Scientist: The target is an MmcQ/YjbR family DNA-binding protein from Eubacteriales.

Target sequence: MNATAKEVMEYCLTKKDAYIEYPFGEIPIVFKVRKKIFAELYPNPEDYKITLKCDMVLADFYREQYPSIVVRGYHCPPVQQPYRNTIWIDRINKEILFDMIDHSFLQVIKSLPKREQIDFSEYL

Starting binder: MSEAEREAEEIVRKVLSGEMSEEEALELVRNDPEAAAEFAANLLRVFGVSPRMRQFVASYVRRLSASGSEEANEALAKFLRALIRQARQ

Co-folded model of the target and the binder:
């Protein structure tokens, strides 16, 4: 696993109550909070990608600003793809990538029942 | 708070409440690069967008508004309308 992918995994795991699953063996590596996915890492050698949740309008914006680096979440069912971006993690500024991870985590937290959102007030 | 920030906050409040139509809001901001940029940045706070990404989007909006080309004007209007509609959800 390359250094960028290790750093991305470590960053995802800094999120409160985040945990890893391997639903299909080695690929993808799935990051969850409260049983909901906030990141899917595809650690294929020389072709590392991550799929993240995003507001539809902002997702389109990222795809326009980073052509061939940020694309629709093509690993996801078609109905979900407008709300998902897939990013080549070695081709983008790390701070931008971490902002995208933060946003994805926040989207998941906001989708939780309000009583559960209270436990994540530091992110709200 | 700057005058541009205050005006943008007021326009955002009005358009999200339905007091102002999206076309009225666009006419108020689209020809003033700073107003357009502050308007977009204010809308993005509703999405929980980081300060860094709000600044990035604001710079993009400012450039489109300042360009004045037909293509830039169309792109700006399309983008701002999409932000308004997403923020209302």
């Amino acid at each position: 696993m390359n250094a960028t992918a290790k750093e991305v995994m470590e960053y995802c795991l800094t999120k409160k109550d985040a945990y890893i699953e391997y639903p299909f063996g080695e690929i993808p590596i799935v990051f969850k909070v409260r049983k909901k996915i906030f990141a899917e890492l595809y650690p294929n050698p020389e072709d590392y990608k991550i799929t993240l949740k995003c507001d539809m309008v902002l997702a389109d914006f990222y795809r326009e600003q980073y052509p061939s680096i940020v694309v629709r979440g093509y690993h996801c069912p078609p109905v979900q793809q407008p709300y998902r971006n897939t990013i080549w993690i070695d081709r983008i500024n790390k701070e931008i990538l971490f902002d995208m991870i933060d946003h994805s985590f926040l989207q998941v937290i906001k989708s939780l029942p309000k009583r559960e959102q209270i436990d994540f007030s530091e992110y709200l | 708070m700057s005058e541009a920030e205050r005006e943008a906050e007021e326009i955002v409040r009005k358009v999200l409440s339905g007091e102002m139509s999206e076309e009225e809001a666009l006419e108020l901001v689209r020809n003033d690069p700073e107003a357009a940029a502050e308007f977009a940045a204010n809308l993005l706070r509703v999405f929980g967008v980081s300060p860094r990404m709000r600044q990035f989007v604001a710079s993009y909006v400012r450039r489109l508004s300042a360009s004045g080309s037909e293509e830039a004007n169309e792109a700006l209007a399309k983008f701002l309308r999409a932000l308004i509609r997403q923020a209302r959800q």

Colleague: All structures and binding outcomes here are computer predictions, not measurements.

Scientist: Does p.Phe56Gln do anything to predicted binding at all?

Colleague: Yes, it is predicted to strengthen it greatly, and this variant becomes the running best. The starting binder has no reliable placement on the target, whereas Gln56, in the binder's fourth helix, rests against target Phe61 and Tyr62 and hydrogen-bonds to Tyr62. Its amide may settle the binder by giving that tyrosine a partner, which phenylalanine cannot do.

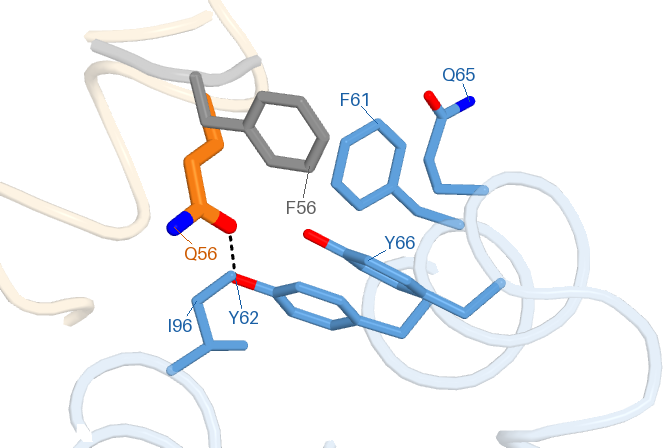
Binder p.Phe56Gln, with the old side chain gray, the new one orange, and target Phe61, Tyr62, Gln65, Tyr66 and Ile96 blue. Throughout, dashed lines are the polar contacts of just the one model drawn; only those that persist from model to model count as bonds in the text.

Scientist: Say what p.Ala82Arg does to the interaction.

Colleague: Nothing notable; the modelled interaction holds, and Ala82 stays. In the binder's fifth helix, either residue lies against target Val57. Arginine adds a salt bridge to target Asp60, perhaps too exposed to water to count for much.

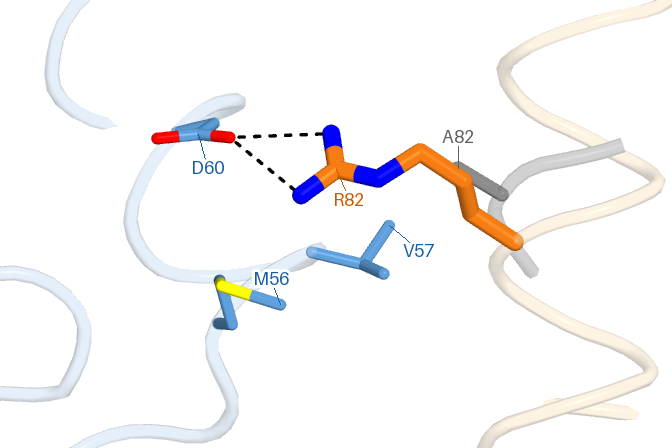
Binder p.Ala82Arg with target Met56, Val57 and Asp60.

Scientist: What does p.Val57Ile do to predicted affinity?

Colleague: It reduces it in the model, so the binder keeps Val57. Both side chains meet target Phe61 from the fourth helix. However, binder Val49 and Met53 lose target Leu58 while binder Phe47 gains it, and a backbone hydrogen bond to target Lys110 gives way to one with His103. The extra methyl group seems to nudge the binder into a poorer fit.

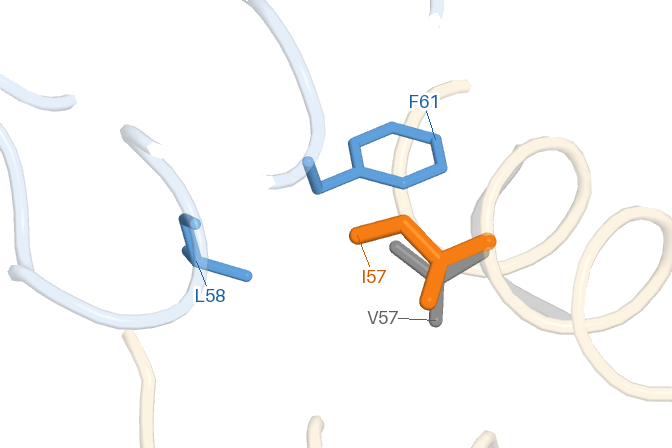
Binder p.Val57Ile with target Leu58 and Phe61.

Scientist: Determine whether computed binding rises after p.Gln56Ser.

Colleague: No, it is predicted to fall sharply, and Gln56 stays. Serine only grazes target Phe61 and loses the hydrogen bond to Tyr62, probably because it is too short. Binder Val49 also leaves target Leu58, and binder Met53 leaves target Asp99 and Met100.

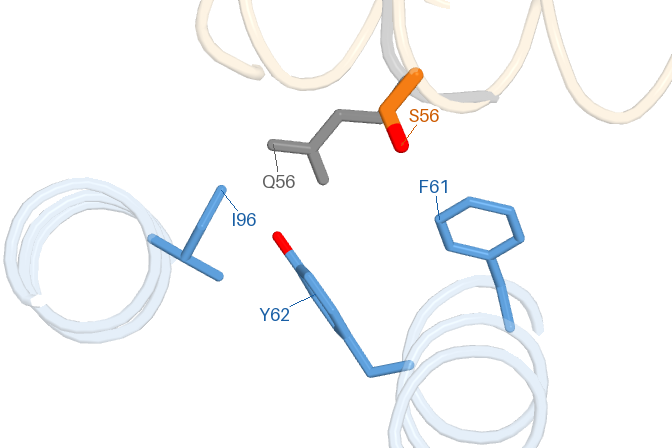
Binder p.Gln56Ser with target Phe61, Tyr62 and Ile96.

Scientist: Would p.Ala82Trp make the binder better?

Colleague: Probably not; the prediction is far worse, so it is dropped. Alanine sits against target Val57, but with tryptophan no dependable complex emerges. Since flexible arginine is tolerated here, the trouble may be the rigid bulk of the rings.

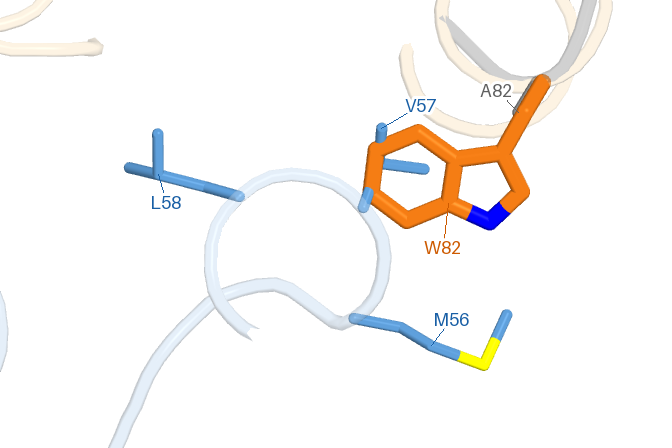
Binder p.Ala82Trp, overlaid on the earlier design's pose, with target Met56, Val57 and Leu58.

Scientist: Does p.Phe79Val change anything?

Colleague: Yes, it greatly weakens predicted binding, and Phe79 stays. From the fifth helix, the phenyl ring covers target Val57 and Phe61, while valine merely brushes target Val57. Being hydrophobic is apparently not enough without the ring's reach.

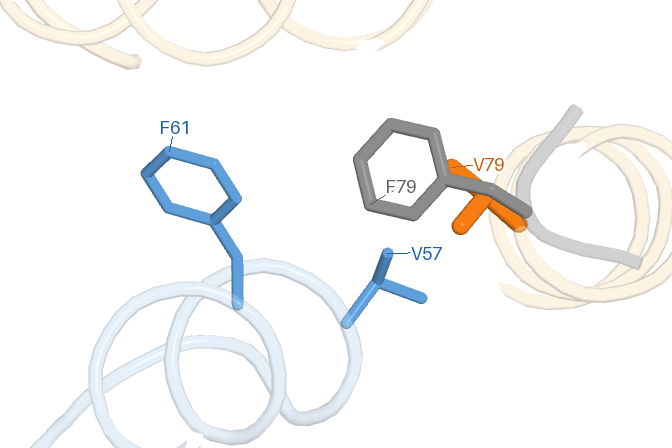
Binder p.Phe79Val with target Val57 and Phe61.

Scientist: Say what p.Arg52Leu does to the interaction.

Colleague: It tightens the modelled interaction and joins Gln56 in the running best. Arginine, in the fourth helix, forms salt bridges with target Glu95 and Asp99. Leucine lies against both and also reaches target Ile96, so nonpolar contact may be worth more here than charge pairing. Binder Ser50 and Gln56 gain hydrogen bonds to target Asp99 and Tyr66, respectively, although binder Gln86 loses one to the backbone of target Val57.

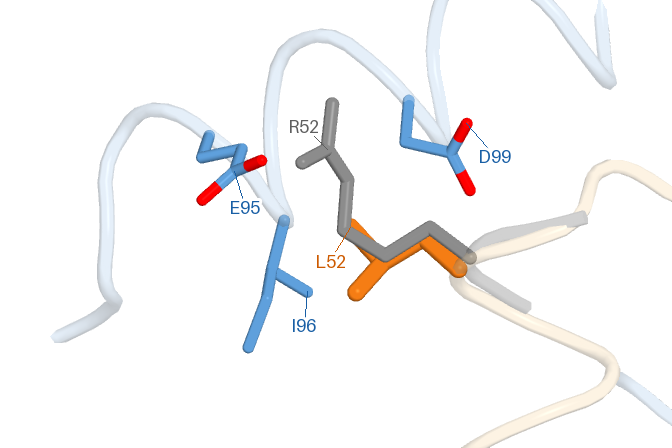
Binder p.Arg52Leu with target Glu95, Ile96 and Asp99.

Scientist: What does p.Leu52Glu do to expected affinity?

Colleague: It is predicted to reduce it drastically, so Leu52 stays. Leucine's fit against target Glu95, Ile96 and Asp99 gives way to no trustworthy arrangement at all. A carboxylate beside those two acids probably repels them.

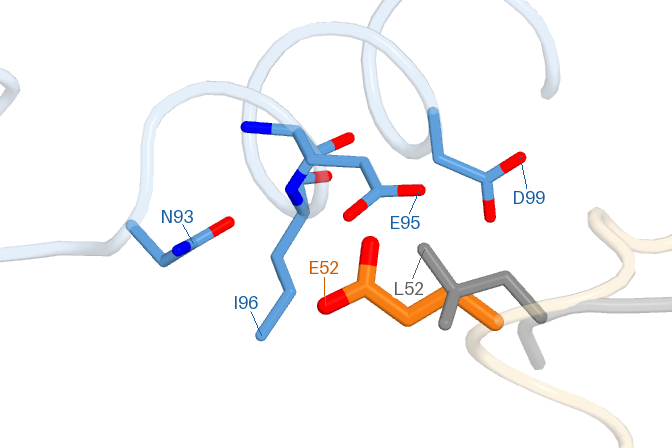
Binder p.Leu52Glu, overlaid on the earlier design's pose, with target Asn93, Glu95, Ile96 and Asp99.

Scientist: Does computed binding rise after p.Gln86Arg?

Colleague: Yes, it is predicted to rise, and Arg86 enters the running best. Glutamine, in the fifth helix, hydrogen-bonds to target Asp55. Arginine makes a salt bridge there and also leans on target Val57, so both its charge and its length plausibly help. Elsewhere, binder Gln56 gains target Ile96 and binder Tyr60 gains target Gln65, while binder Phe79 lets go of target Val57.

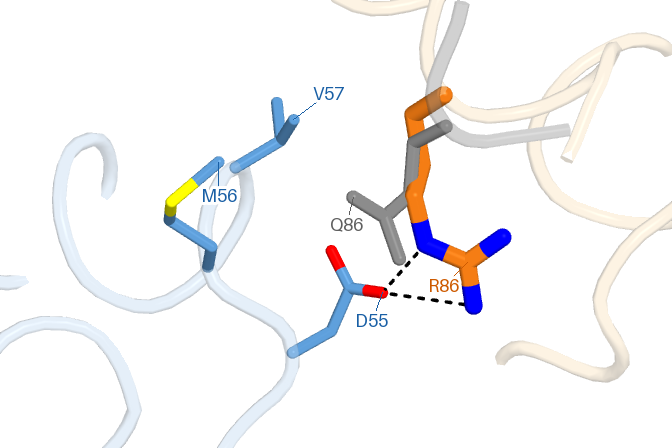
Binder p.Gln86Arg with target Asp55, Met56 and Val57.

Scientist: Would p.Val49Ala improve the binder?

Colleague: Probably not; it looks worse in the model, and Val49 stays. This loop valine nestles against target Leu58, which alanine hardly reaches. Binder Met53 also loses target Asp99 and Met100, suggesting that the loop contact helps seat the adjoining helix.

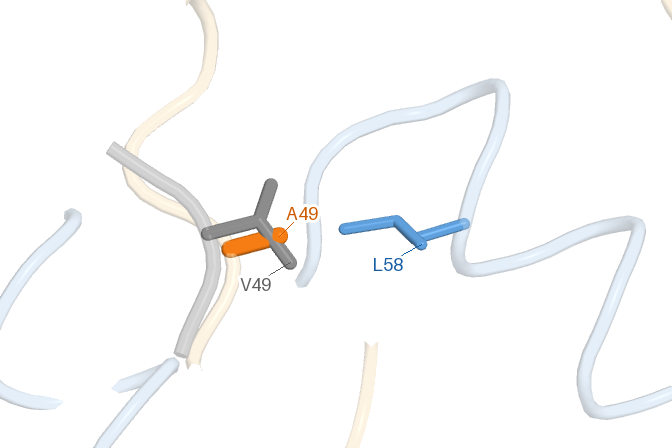
Binder p.Val49Ala with target Leu58.

Scientist: Does p.Phe79Asp have any effect?

Colleague: Yes, it severely weakens predicted binding and is discarded. Phenylalanine rests on target Phe61, but with aspartate the binder finds no convincing placement. Burying a charge against that nonpolar ring is likely to be costly.

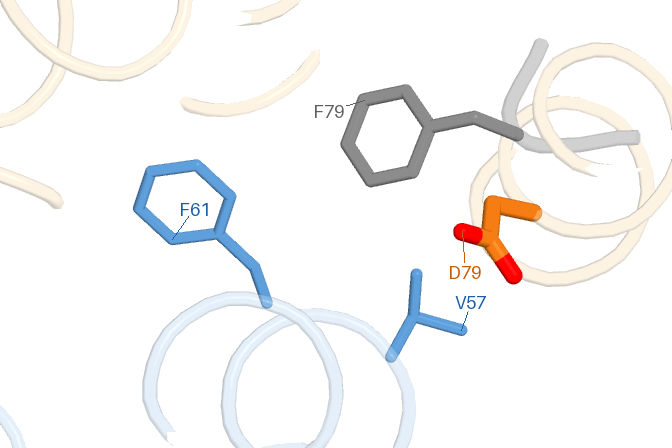
Binder p.Phe79Asp with target Val57 and Phe61.

Scientist: Say what p.Arg86Lys does to the interaction.

Colleague: It loosens the computed interaction, so Arg86 stays. Lysine keeps the salt bridge to target Asp55 but misses target Val57, although binder Phe79 regains that residue. Charge alone seems insufficient; arginine's longer, broader side chain may be what spans both partners.

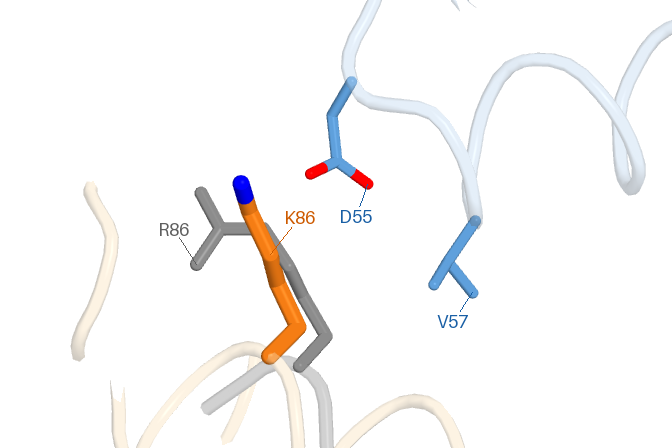
Binder p.Arg86Lys with target Asp55 and Val57.

Scientist: What does the reversion p.Leu52Arg do to predicted affinity?

Colleague: It reduces it in the model, and Leu52 is kept. Arginine recovers a salt bridge to target Asp99 but gives up target Glu95 and Ile96. The hydrogen bonds from binder Ser50 to target Asp99 and from binder Gln56 to target Tyr66 disappear too, which suggests that leucine helps its neighbours into position.

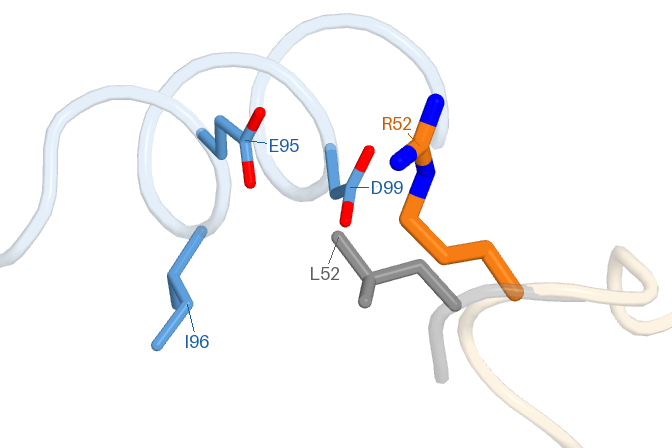
Binder p.Leu52Arg with target Glu95, Ile96 and Asp99.

Scientist: Determine whether modelled binding rises after p.Phe47Leu.

Colleague: No, it is predicted to stay about flat, so Phe47 remains. In the third helix, phenylalanine touches target Asp55, whereas leucine hydrogen-bonds through its backbone to target Lys110. Binder Leu44 and Phe79 pick up target Leu58 and Val57, respectively, perhaps making up for the missing ring.

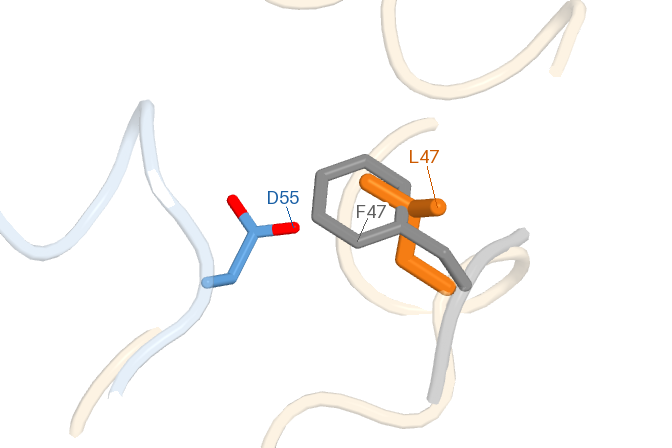
Binder p.Phe47Leu with target Asp55.

Scientist: Would p.Gln56Tyr make the binder better?

Colleague: Probably not; the prediction is worse, and Gln56 stays. Tyrosine still meets target Phe61 and Ile96, but lacks glutamine's hydrogen bonds to target Tyr62 and Tyr66. Binder Leu52 also loses target Ile96, and binder Met53 loses target Asp99. Taken with phenylalanine and serine, this suggests that the site suits an amide of glutamine's length.

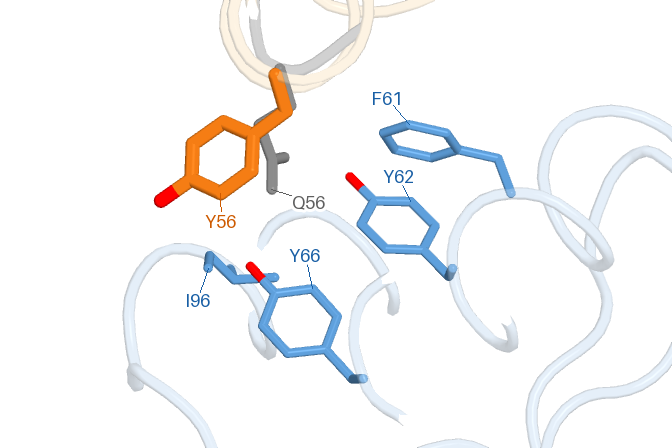
Binder p.Gln56Tyr with target Phe61, Tyr62, Tyr66 and Ile96.

Scientist: Does p.Val57Ala do anything at all?

Colleague: Not really; it is predicted to be about neutral, and the binder retains Val57. Alanine still contacts target Phe61, and binder Leu44 gains target Leu58. Given the isoleucine result, this position seems to tolerate shrinking better than growing.

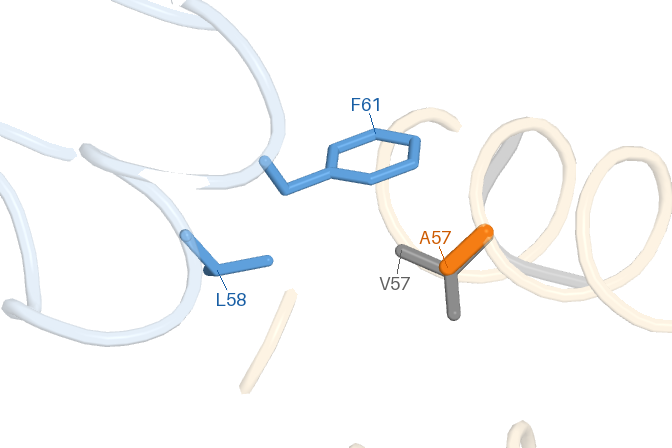
Binder p.Val57Ala with target Leu58 and Phe61.

Scientist: Say what p.Phe79Ser does to the interaction.

Colleague: It greatly loosens the predicted interaction, so Phe79 stays. Serine still touches target Phe61, now joined by binder Leu83. But binder Gln56 loses target Phe61 and its hydrogen bond to Tyr62, gaining a backbone bond to target Gln65, and binder Ala82 leaves target Val57. The large ring probably holds the surrounding interface in register.

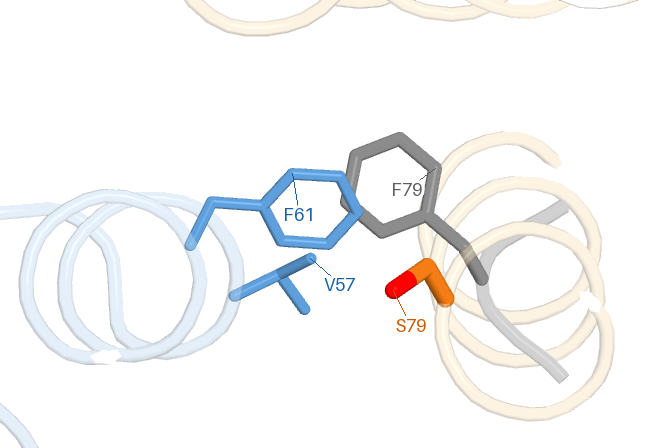
Binder p.Phe79Ser with target Val57 and Phe61.

Scientist: Which design is best overall?

Colleague: The one carrying p.Arg52Leu + p.Phe56Gln + p.Gln86Arg. It is predicted to bind far better than the start, with a confidently modelled interface.

Final binder: MSEAEREAEEIVRKVLSGEMSEEEALELVRNDPEAAAEFAANLLRVFGVSPLMRQQVASYVRRLSASGSEEANEALAKFLRALIRRARQ

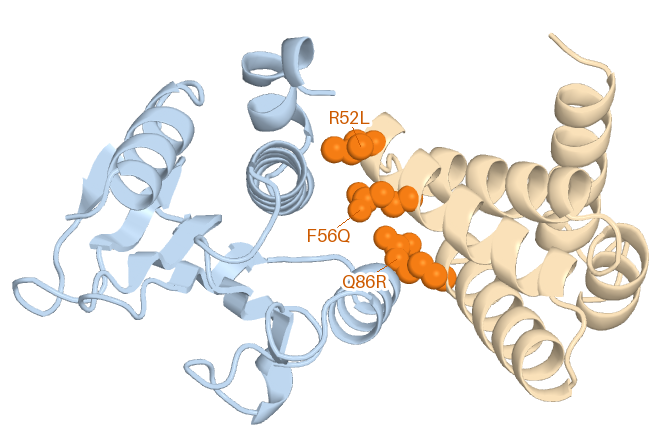
The whole final complex, with the target pale blue, the binder pale orange, and the changed side chains Leu52, Gln56 and Arg86 as orange spheres.

Scientist: What does this target want from a binder?

Colleague: The predictions favor close packing around target Phe61, supported by well-placed polar groups. That means glutamine at binder position 56 to hydrogen-bond with target Tyr62 and Tyr66, and phenylalanine at 79 against target Phe61. On one side, leucine at 52 reaches target Ile96; on the other, arginine at 86 spans target Asp55 and Val57. Binder Val49 covers target Leu58. Binder Ser50, Met53, Tyr60 and Leu83 also make contacts, though no variant tests them.

The predictions disfavor charge at binder position 52, especially negative charge, along with serine or aromatic rings at 56 and smaller side chains at 49 and 79. They also argue against isoleucine at 57, tryptophan at 82 and lysine in place of Arg86. An added salt bridge is no guarantee of better predicted binding: here it accompanies a gain only where the same side chain also adds nonpolar contact.